# Editing an antibody Fv against a bacterial vacuolar ATPase F subunit

The target is the F subunit of a bacterial vacuolar H+-transporting two-sector ATPase.

Target (residues unprefixed): MKFFAIGDETMVAGFNLVGVDGIVVEGADDALEALDKALNSKDVGIVIVSERIASQIQERIEEYTFTHTFPLIIEVPDRTGPVEGRTSIRDLVRSAVGFNV

Starting Fv (heavy chain H:, light chain L:, each numbered sequentially): VH: EVQLQQSGAELVRPGALVKLSCKASGFTFTDNFMHWVKQRPEQGLEWIGRINPKYGGTIYDPKFQGKASITADTSSNTAYLQLSSLTSEDTAVYYCAREGVDSLEGLLDYWGQGTSVTVSS VL: DIQMTQSPASLSVSVGETVTITCRASENINDFLAWYQQKQGKSPQLLVYAADNLADGVPSRFSGSGSGTQYSLKINSLQSEDFGNYYCQHGFILTPVTFGGGTKLEIK

The two are predicted to dock like this:
């Protein structure tokens, strides 16, 4: 289990279809709890956060990324997902590690 | 060594209010969700709810909305369960339990010894 | 709402026998399933997490298995200290915890 998604229902449902676990969150409070839990899990290497949710918890994300290399946190548009045909898990990994498409 | 020390047995009257405590030691209290579980005599386990001591957020089973209130005091490393408007249905042993931090599954890896609450007229 | 159906509700067995307890989830729970043992008059103790991982100090005669909606706890060569109650539990980050109804394991 290497990926975990945090976002709205559509995003999470899309990632669930390709075997990526996730949690639907509504605002900053449940997003902070979800993020901290995912970042402490030994099974998660990449946390995918919708841009809307990420903007609400940006201070915590910045604090984490300045002090840690893994898990990686990547931010995606709220409607991003394999179901929509615009993003693959491979594309997300390339984006997170800085490889060109 | 992780320990959860719960307060002593309570004998209370119907309609009263009781507040149970669970003092944690051996780990960083704010890193772990704390759960409360009810067990009536000769019955199974019923999840009441949990608190995140770091942010104060709580989640309850709907059956306990309005009955239970979970709080935490990070200065004393203590979680609390308050039960209001007690009836005979509240006669039970109440456990606190710690949720482990290294998985996504809501694992209750350490349990307190339980607090017996008896509601009698 | 995820429902956990645990069976059997009770078993009467002899020391040395092998027993299997099952737990069925109302939907796929992705191996987010734990097993607990509660001996008479004691608090529950974790036996198995993530469907098939033994907790520290748990004897190897215990094993968990399953996937999707169906999970099992197996006890090989039952010992006298194994009698008591067993519960399955599902939990997933930030969502409510759900326990199975329990299985009472008694000496025949």
């Amino acid at each position: 289990m290497k990926f975990f998604a945090i976002g709205d229902e559509t995003m999470v449902a899309g990632f669930n279809l390709v075997g990526v676990d996730g949690i639907v969150v509504e605002g900053a409070d449940d997003a902070l709890e979800a993020l901290d839990k995912a970042l402490n899990s030994k099974d998660v290497g990449i946390v995918i956060v919708s841009e809307r949710i990420a903007s609400q918890i940006q201070e915590r994300i910045e604090e984490y990324t300045f002090t840690h290399t893994f898990p990686l946190i990547i931010e995606v548009p709220d409607r991003t997902g394999p179901v929509e045909g615009r993003t693959s898990i491979r594309d997300l990994v390339r984006s997170a590690v800085g490889f060109n498409v | 060594e992780v320990q959860l020390q719960q307060s002593g047995a309570e004998l209370v009257r119907p309609g009263a209010l009781v507040k149970l405590s669970c003092k944690a030691s051996g780990f960083t209290f704010t890193d772990n969700f704390m759960h409360w579980v009810k067990q009536r005599p000769e019955q199974g386990l019923e999840w009441i709810g949990r608190i995140n001591p770091k942010y104060g957020g709580t989640i309850y089973d709907p059956k306990f909305q309005g009955k239970a209130s979970i709080t935490a005091d990070t200065s004393s490393n203590t979680a609390y369960l308050q039960l209001s408007s007690l009836t005979s249905e509240d006669t039970a042993v109440y456990y606190c339990a710690r949720e482990g931090v290294d998985s996504l599954e809501g694992l209750l890896d350490y349990w307190g010894q339980g607090t017996s609450v008896t509601v009698s007229s | 709402d995820i429902q956990m159906t645990q069976s059997p509700a009770s078993l009467s067995v002899s020391v040395g026998e092998t027993v299997t307890i099952t737990c069925r989830a109302s939907e796929n729970i992705n191996d987010f399933l734990a097993w607990y043992q509660q001996k008479q008059g004691k608090s529950p103790q974790l036996l198995v997490y993530a469907a098939d991982n033994l907790a520290d100090g748990v004897p190897s005669r215990f094993s968990g298995s399953g996937s999707g909606t169906q999970y099992s706890l197996k006890i090989n060569s039952l010992q006298s200290e194994d009698f008591g109650n067993y519960y399955c539990q599902h939990g997933f980050i930030l969502t409510p915890v759900t326990f199975g109804g329990g299985t009472k394991l008694e000496i025949k």

All structures and effects on binding here are model predictions, not laboratory measurements.

## 1. L:I93T

In CDR-L3, L:I93 packs against the target's strand residue F4 and helix residues A34 and K37. The threonine mutant ranks far lower, and the model cannot place it reliably. Threonine keeps the branched shape but adds a hydroxyl, which probably suits this largely nonpolar patch poorly.

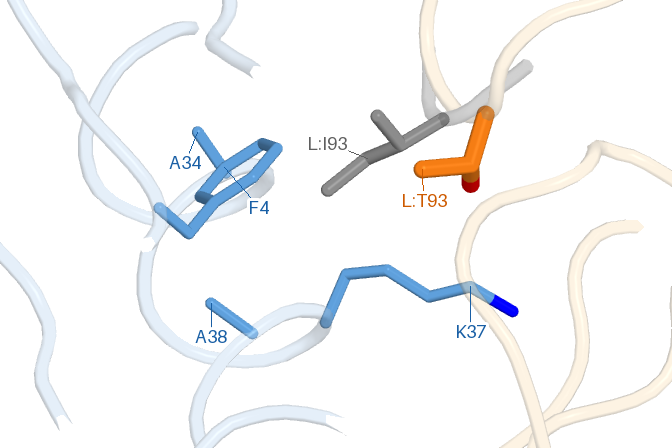
L:I93T beside F4, A34, K37 and A38, with the old side chain gray, the new one orange and target residues blue. In every panel, a dashed line is a polar contact in that particular model; some don't hold up in repeat predictions, and the text doesn't count them.

## 2. H:F33D and H:L104H

H:F33 in CDR-H1 grazes E33, while H:L104 in CDR-H3 rests on F4, S41 and V44. Predicted affinity is lower, and no dependable pose emerges. Aspartate may repel E33, or histidine may be too polar for leucine's site; the pair cannot tell us which.

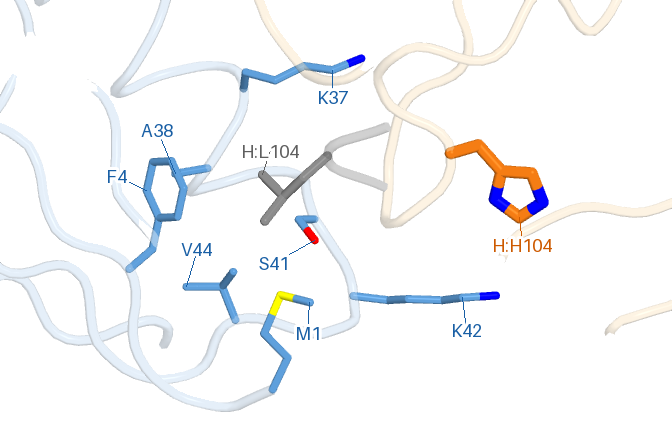
H:L104H laid onto the earlier pose, near F4, S41, K42 and V44.

## 3. H:S103T and L:F32Y

H:S103 in CDR-H3 only brushes K37 and S41, and L:F32 in CDR-L1 lies against the loop residue D21. This mutant ranks higher and becomes the working design. H:T103 makes a backbone hydrogen bond to K37, L:Y32 hydrogen-bonds to D21, and H:L104 now also reaches A38. Tyrosine keeps the ring while offering the carboxylate a donor, though either edit could account for the gain.

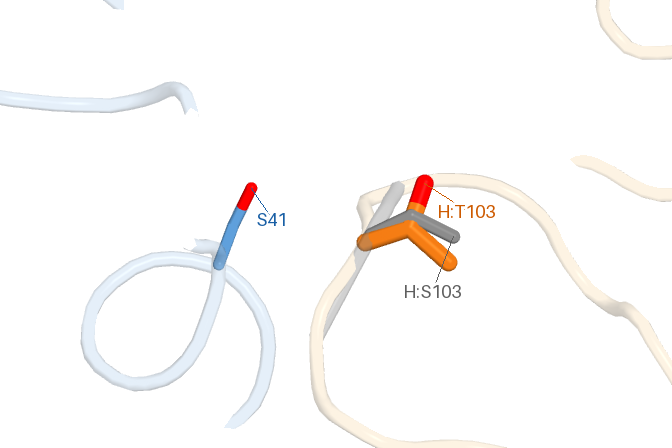
H:S103T beside S41.

## 4. H:V101Y

H:V101 in CDR-H3 sits at the fringe of K37, N40 and S41. The calculation favors tyrosine, so it is carried forward. H:Y101 packs against N40 and hydrogen-bonds to it, and L:F92 gains packing with I23. The longer side chain apparently spans a gap that valine leaves open.

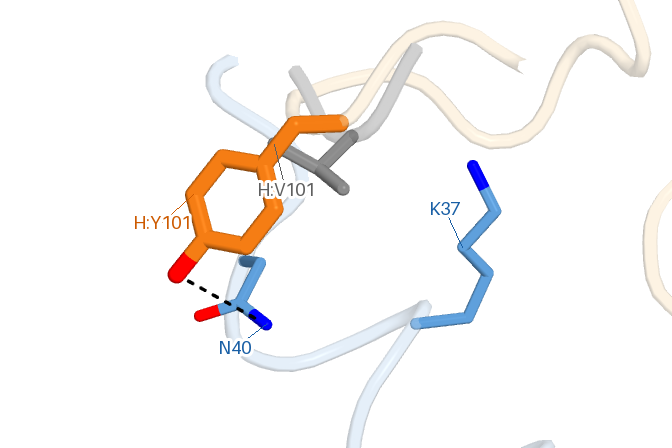
H:V101Y beside K37 and N40.

## 5. L:F92L

The ring of L:F92 in CDR-L3 covers F4, D21 and I23. Leucine is predicted to be very harmful. It keeps only a glancing contact with I23, and new packing elsewhere (H:F33 on K37, L:L94 on I23) does not compensate. Being hydrophobic seems insufficient here: the broad aromatic face likely matters.

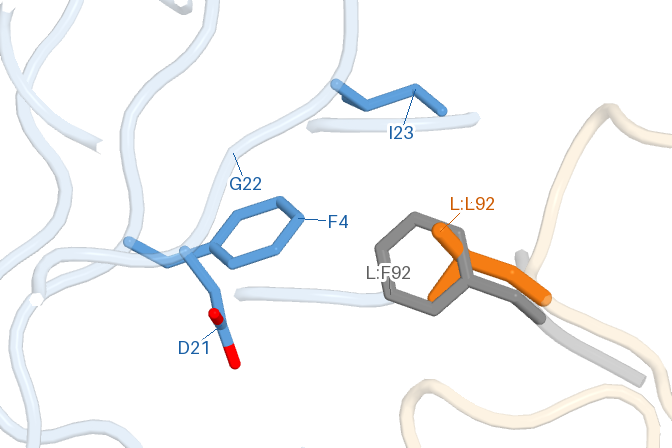
L:F92L beside F4, D21, G22 and I23.

## 6. L:F92G and L:I93F

These edits remove the ring covering F4, D21 and I23 and put one next door, where L:I93 meets F4, A34 and K37. The mutant ranks far worse, with its placement uncertain. Glycine presumably leaves the strands uncovered, and phenylalanine may crowd the helix.

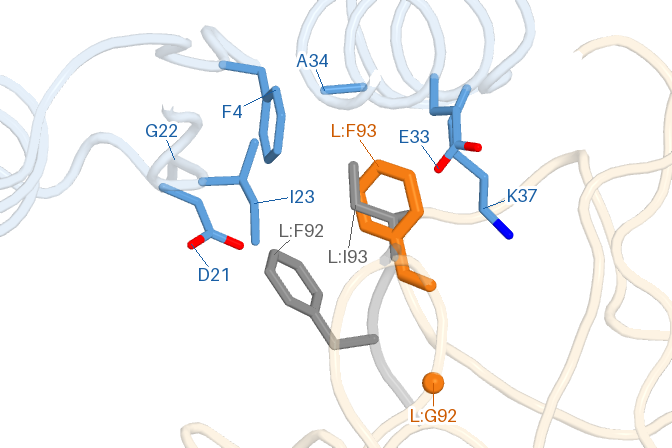
L:F92G and L:I93F near F4, I23, A34 and K37.

## 7. H:Y101S and L:I93V

H:Y101 packs on and hydrogen-bonds to N40, while L:I93 still contacts F4, A34 and K37. With both shortened, predicted affinity is higher, and this becomes the working design. H:S101 barely reaches the target, but L:V93 keeps isoleucine's partners and adds I23, and H:E105 gains a backbone hydrogen bond to K37.

The N40 bond is evidently dispensable in this combination. Valine is shaped like the threonine of mutant 1, which suggests that polarity was the problem there, although valine's own contribution is not isolated.

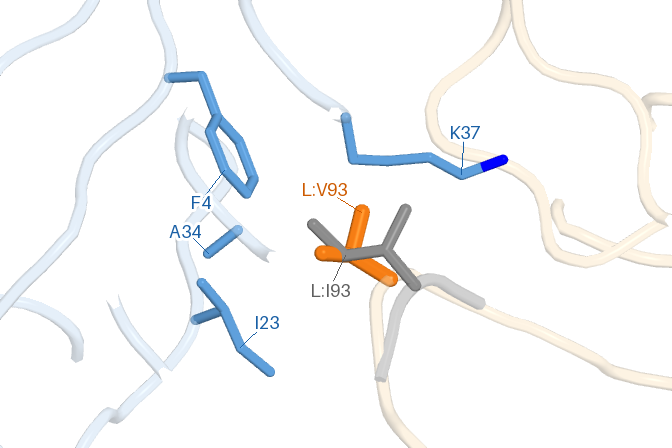
L:I93V beside F4, I23, A34 and K37.

## 8. H:Y55P and H:G100S

H:Y55 in CDR-H2 leans on L32 and hydrogen-bonds to D36; H:G100 in CDR-H3 bonds to K37 through its backbone. The pair is strongly disfavored, and the model settles on no clear pose. Proline lacks both the aromatic ring and the hydroxyl and restricts the loop, making it the likelier cause, though serine may contribute.

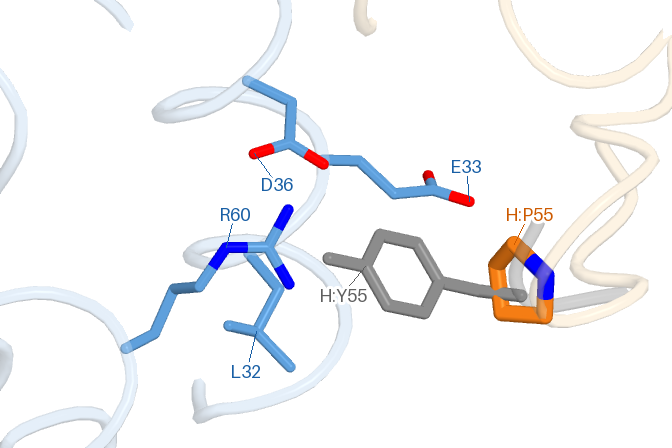
H:Y55P laid onto the earlier pose, near L32, E33, D36 and R60.

## 9. H:D102T and H:L104Y

In CDR-H3, H:D102 holds the loop residue K42 through packing, a salt bridge and a backbone-to-backbone hydrogen bond. H:L104 nestles among F4, A38, S41 and V44. This mutant ranks much lower and cannot be docked with confidence. Threonine gives up the charge that complements K42, and tyrosine may overfill leucine's site.

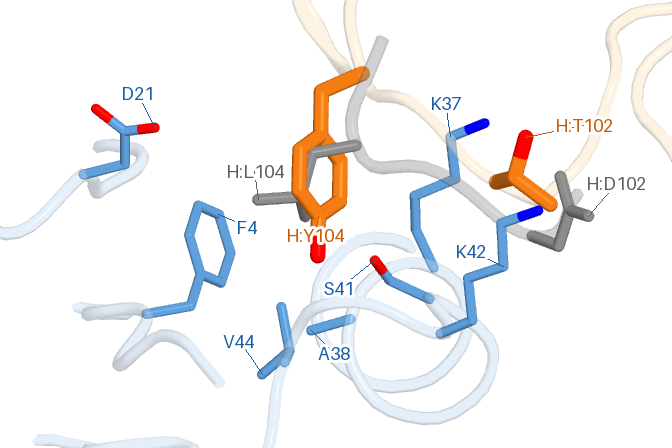
H:D102T and H:L104Y laid onto the earlier pose, near F4, A38, S41, K42 and V44.

## 10. H:G100D and H:S101D

H:G100 has its backbone bond to K37, and H:S101 skims K37, N40 and S41. The calculation disfavors the two aspartates. The backbone bond survives, but neither forms a salt bridge with K37, and L:V93 loses A34. Extra charge probably goes unrewarded in a loop already carrying H:E99, H:D102 and H:E105.

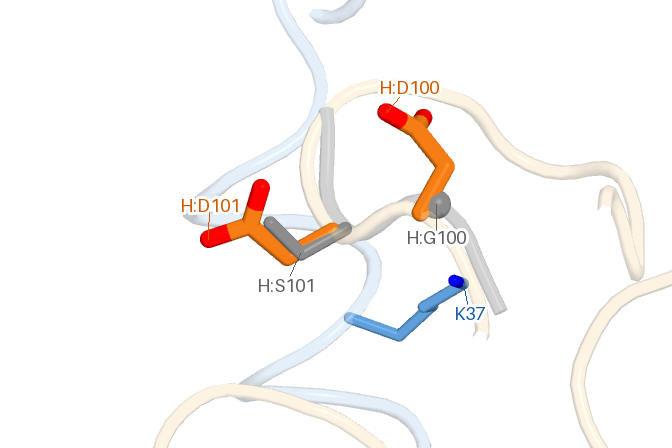
H:G100D and H:S101D beside K37.

## 11. H:G57D

H:G57 in CDR-H2 lies just within reach of the helix residue E33. Predicted affinity is far lower with aspartate. Its carboxylate lands near that of E33, so repulsion is the likely explanation.

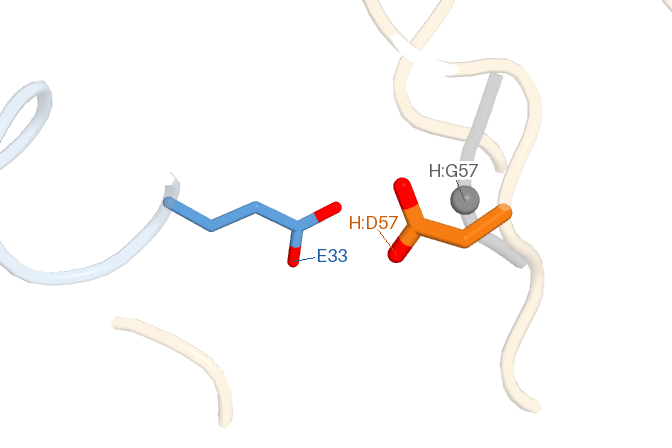
H:G57D beside E33.

## 12. H:E99Q and L:V93Y

H:E99 in CDR-H3 packs against K37 and forms a salt bridge with it, while L:V93 fits among F4, I23, A34 and K37. The mutant ranks far worse and yields no trustworthy pose. Glutamine cannot keep the salt bridge, and tyrosine may be too bulky for valine's place; either could be responsible.

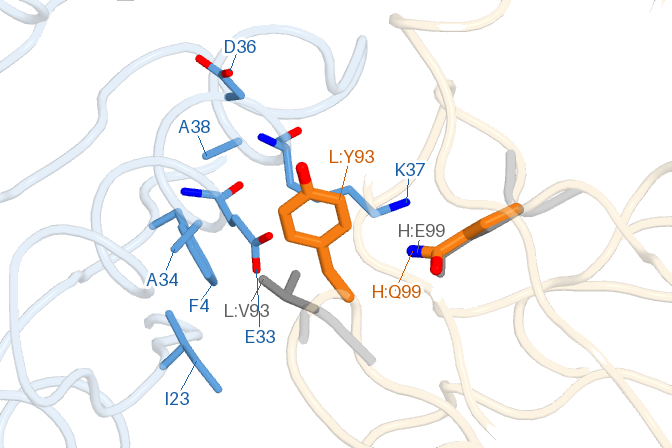
H:E99Q and L:V93Y laid onto the earlier pose, near F4, I23, A34 and K37.

## 13. L:L94Y

L:L94 in CDR-L3 lies along the helix at D30, E33 and A34. Tyrosine is predicted to be very harmful. It packs on I23, V25, D30 and A34 and hydrogen-bonds to the V24 backbone, but it leaves E33, and H:N52 loses its hydrogen bond to that residue. The new contacts may come at the cost of a disturbed fit around E33.

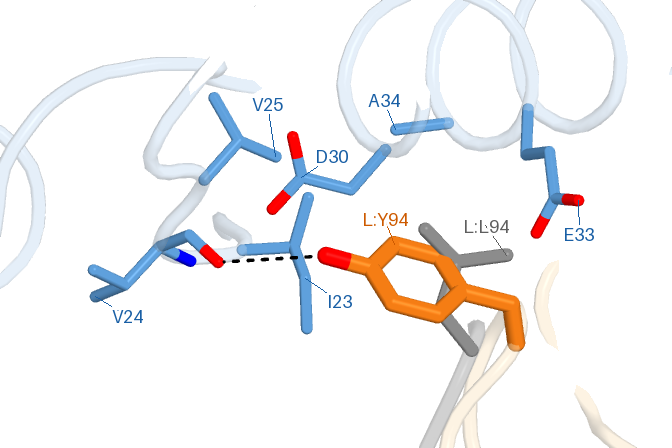
L:L94Y beside I23, V24, V25, D30, E33 and A34.

## 14. H:G57S and H:G100A

H:G57 is marginally in contact with E33, and H:G100 bonds to K37 through its backbone. The mutant ranks better and takes over as the working design. H:S57 hydrogen-bonds to E33 and H:A100 keeps the backbone bond, although H:R50 loses its salt bridge with E33. A neutral donor plausibly suits E33 where aspartate did not, and alanine may steady CDR-H3, but their effects are not separated.

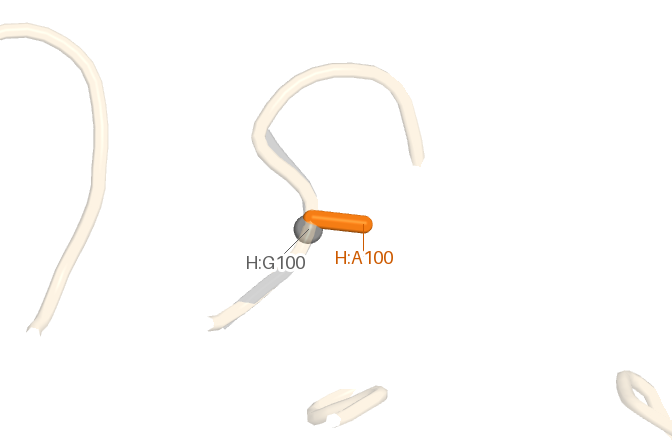
H:G100A, with no target residue close enough to be drawn.

## 15. H:R50K and L:N30S

H:R50 in CDR-H2 now only grazes E33, as L:N30 in CDR-L1 does D21. Predicted affinity is much lower, and the pose is unresolved. Such faint contacts do not explain the loss.

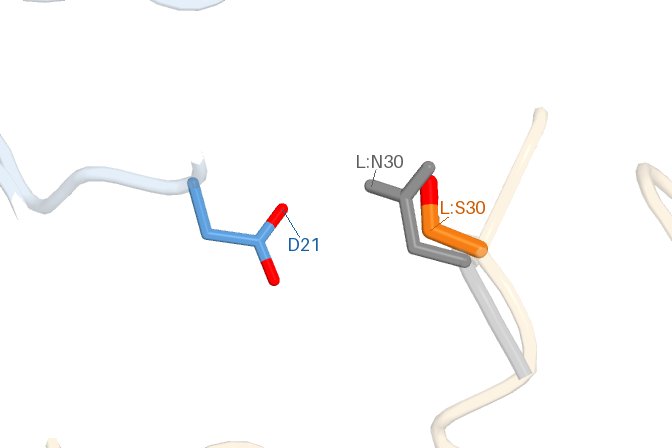
L:N30S laid onto the earlier pose, near D21.

## 16. L:N30T and L:L94G

L:N30 is at the edge of D21, while L:L94 rests on D30, E33 and A34. This mutant ranks lower. L:T30 remains peripheral and L:G94 makes no lasting contact, although H:F33 now packs on E33 and H:R50 regains its salt bridge. Losing leucine's packing is the likelier cause.

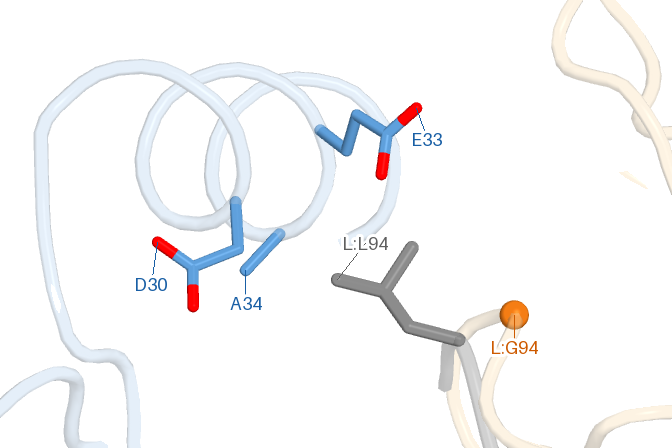
L:L94G beside D30, E33 and A34.

## The resulting design

Mutant 14 is the best overall, ranking far higher than the start with a confidently predicted interface. It carries H:G57S, H:G100A, H:V101S, H:S103T, L:F32Y and L:I93V.

Final sequence: VH: EVQLQQSGAELVRPGALVKLSCKASGFTFTDNFMHWVKQRPEQGLEWIGRINPKYGSTIYDPKFQGKASITADTSSNTAYLQLSSLTSEDTAVYYCAREASDTLEGLLDYWGQGTSVTVSS VL: DIQMTQSPASLSVSVGETVTITCRASENINDYLAWYQQKQGKSPQLLVYAADNLADGVPSRFSGSGSGTQYSLKINSLQSEDFGNYYCQHGFVLTPVTFGGGTKLEIK

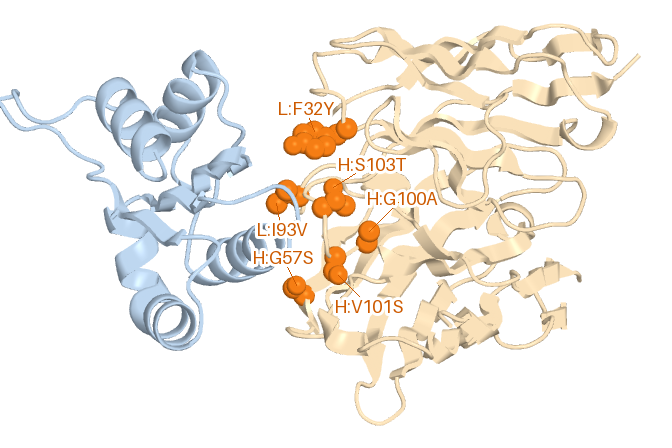
The whole final complex, with the target pale blue, the binder pale orange and side chains that differ from the start as orange spheres.

## What this target wants

The predictions favor closely fitted nonpolar side chains over the target's strands and adjoining helix: phenylalanine at L:92 on F4 and I23, valine or isoleucine at L:93, leucine at L:94 along the helix, and leucine at H:104 among F4, A38 and V44.

Around that core, they favor polar partners for the target's charges. H:N52 and H:S57 hydrogen-bond to E33, H:K54 and H:Y55 engage D36, and L:Y32 meets D21. H:E99 pairs with K37 and H:D102 with K42, while H:A100, H:T103 and H:E105 add backbone bonds to K37. H:101 accommodates either tyrosine or serine.

The clearest things to avoid, each disfavored as a single edit, are an acid at H:57, threonine at L:93, leucine at L:92 and tyrosine at L:94. Paired edits also argue, less decisively, against aromatics at L:93 or H:104, extra acids at H:100 and H:101, and giving up H:Y55, H:R50 or the salt bridges to K37 and K42.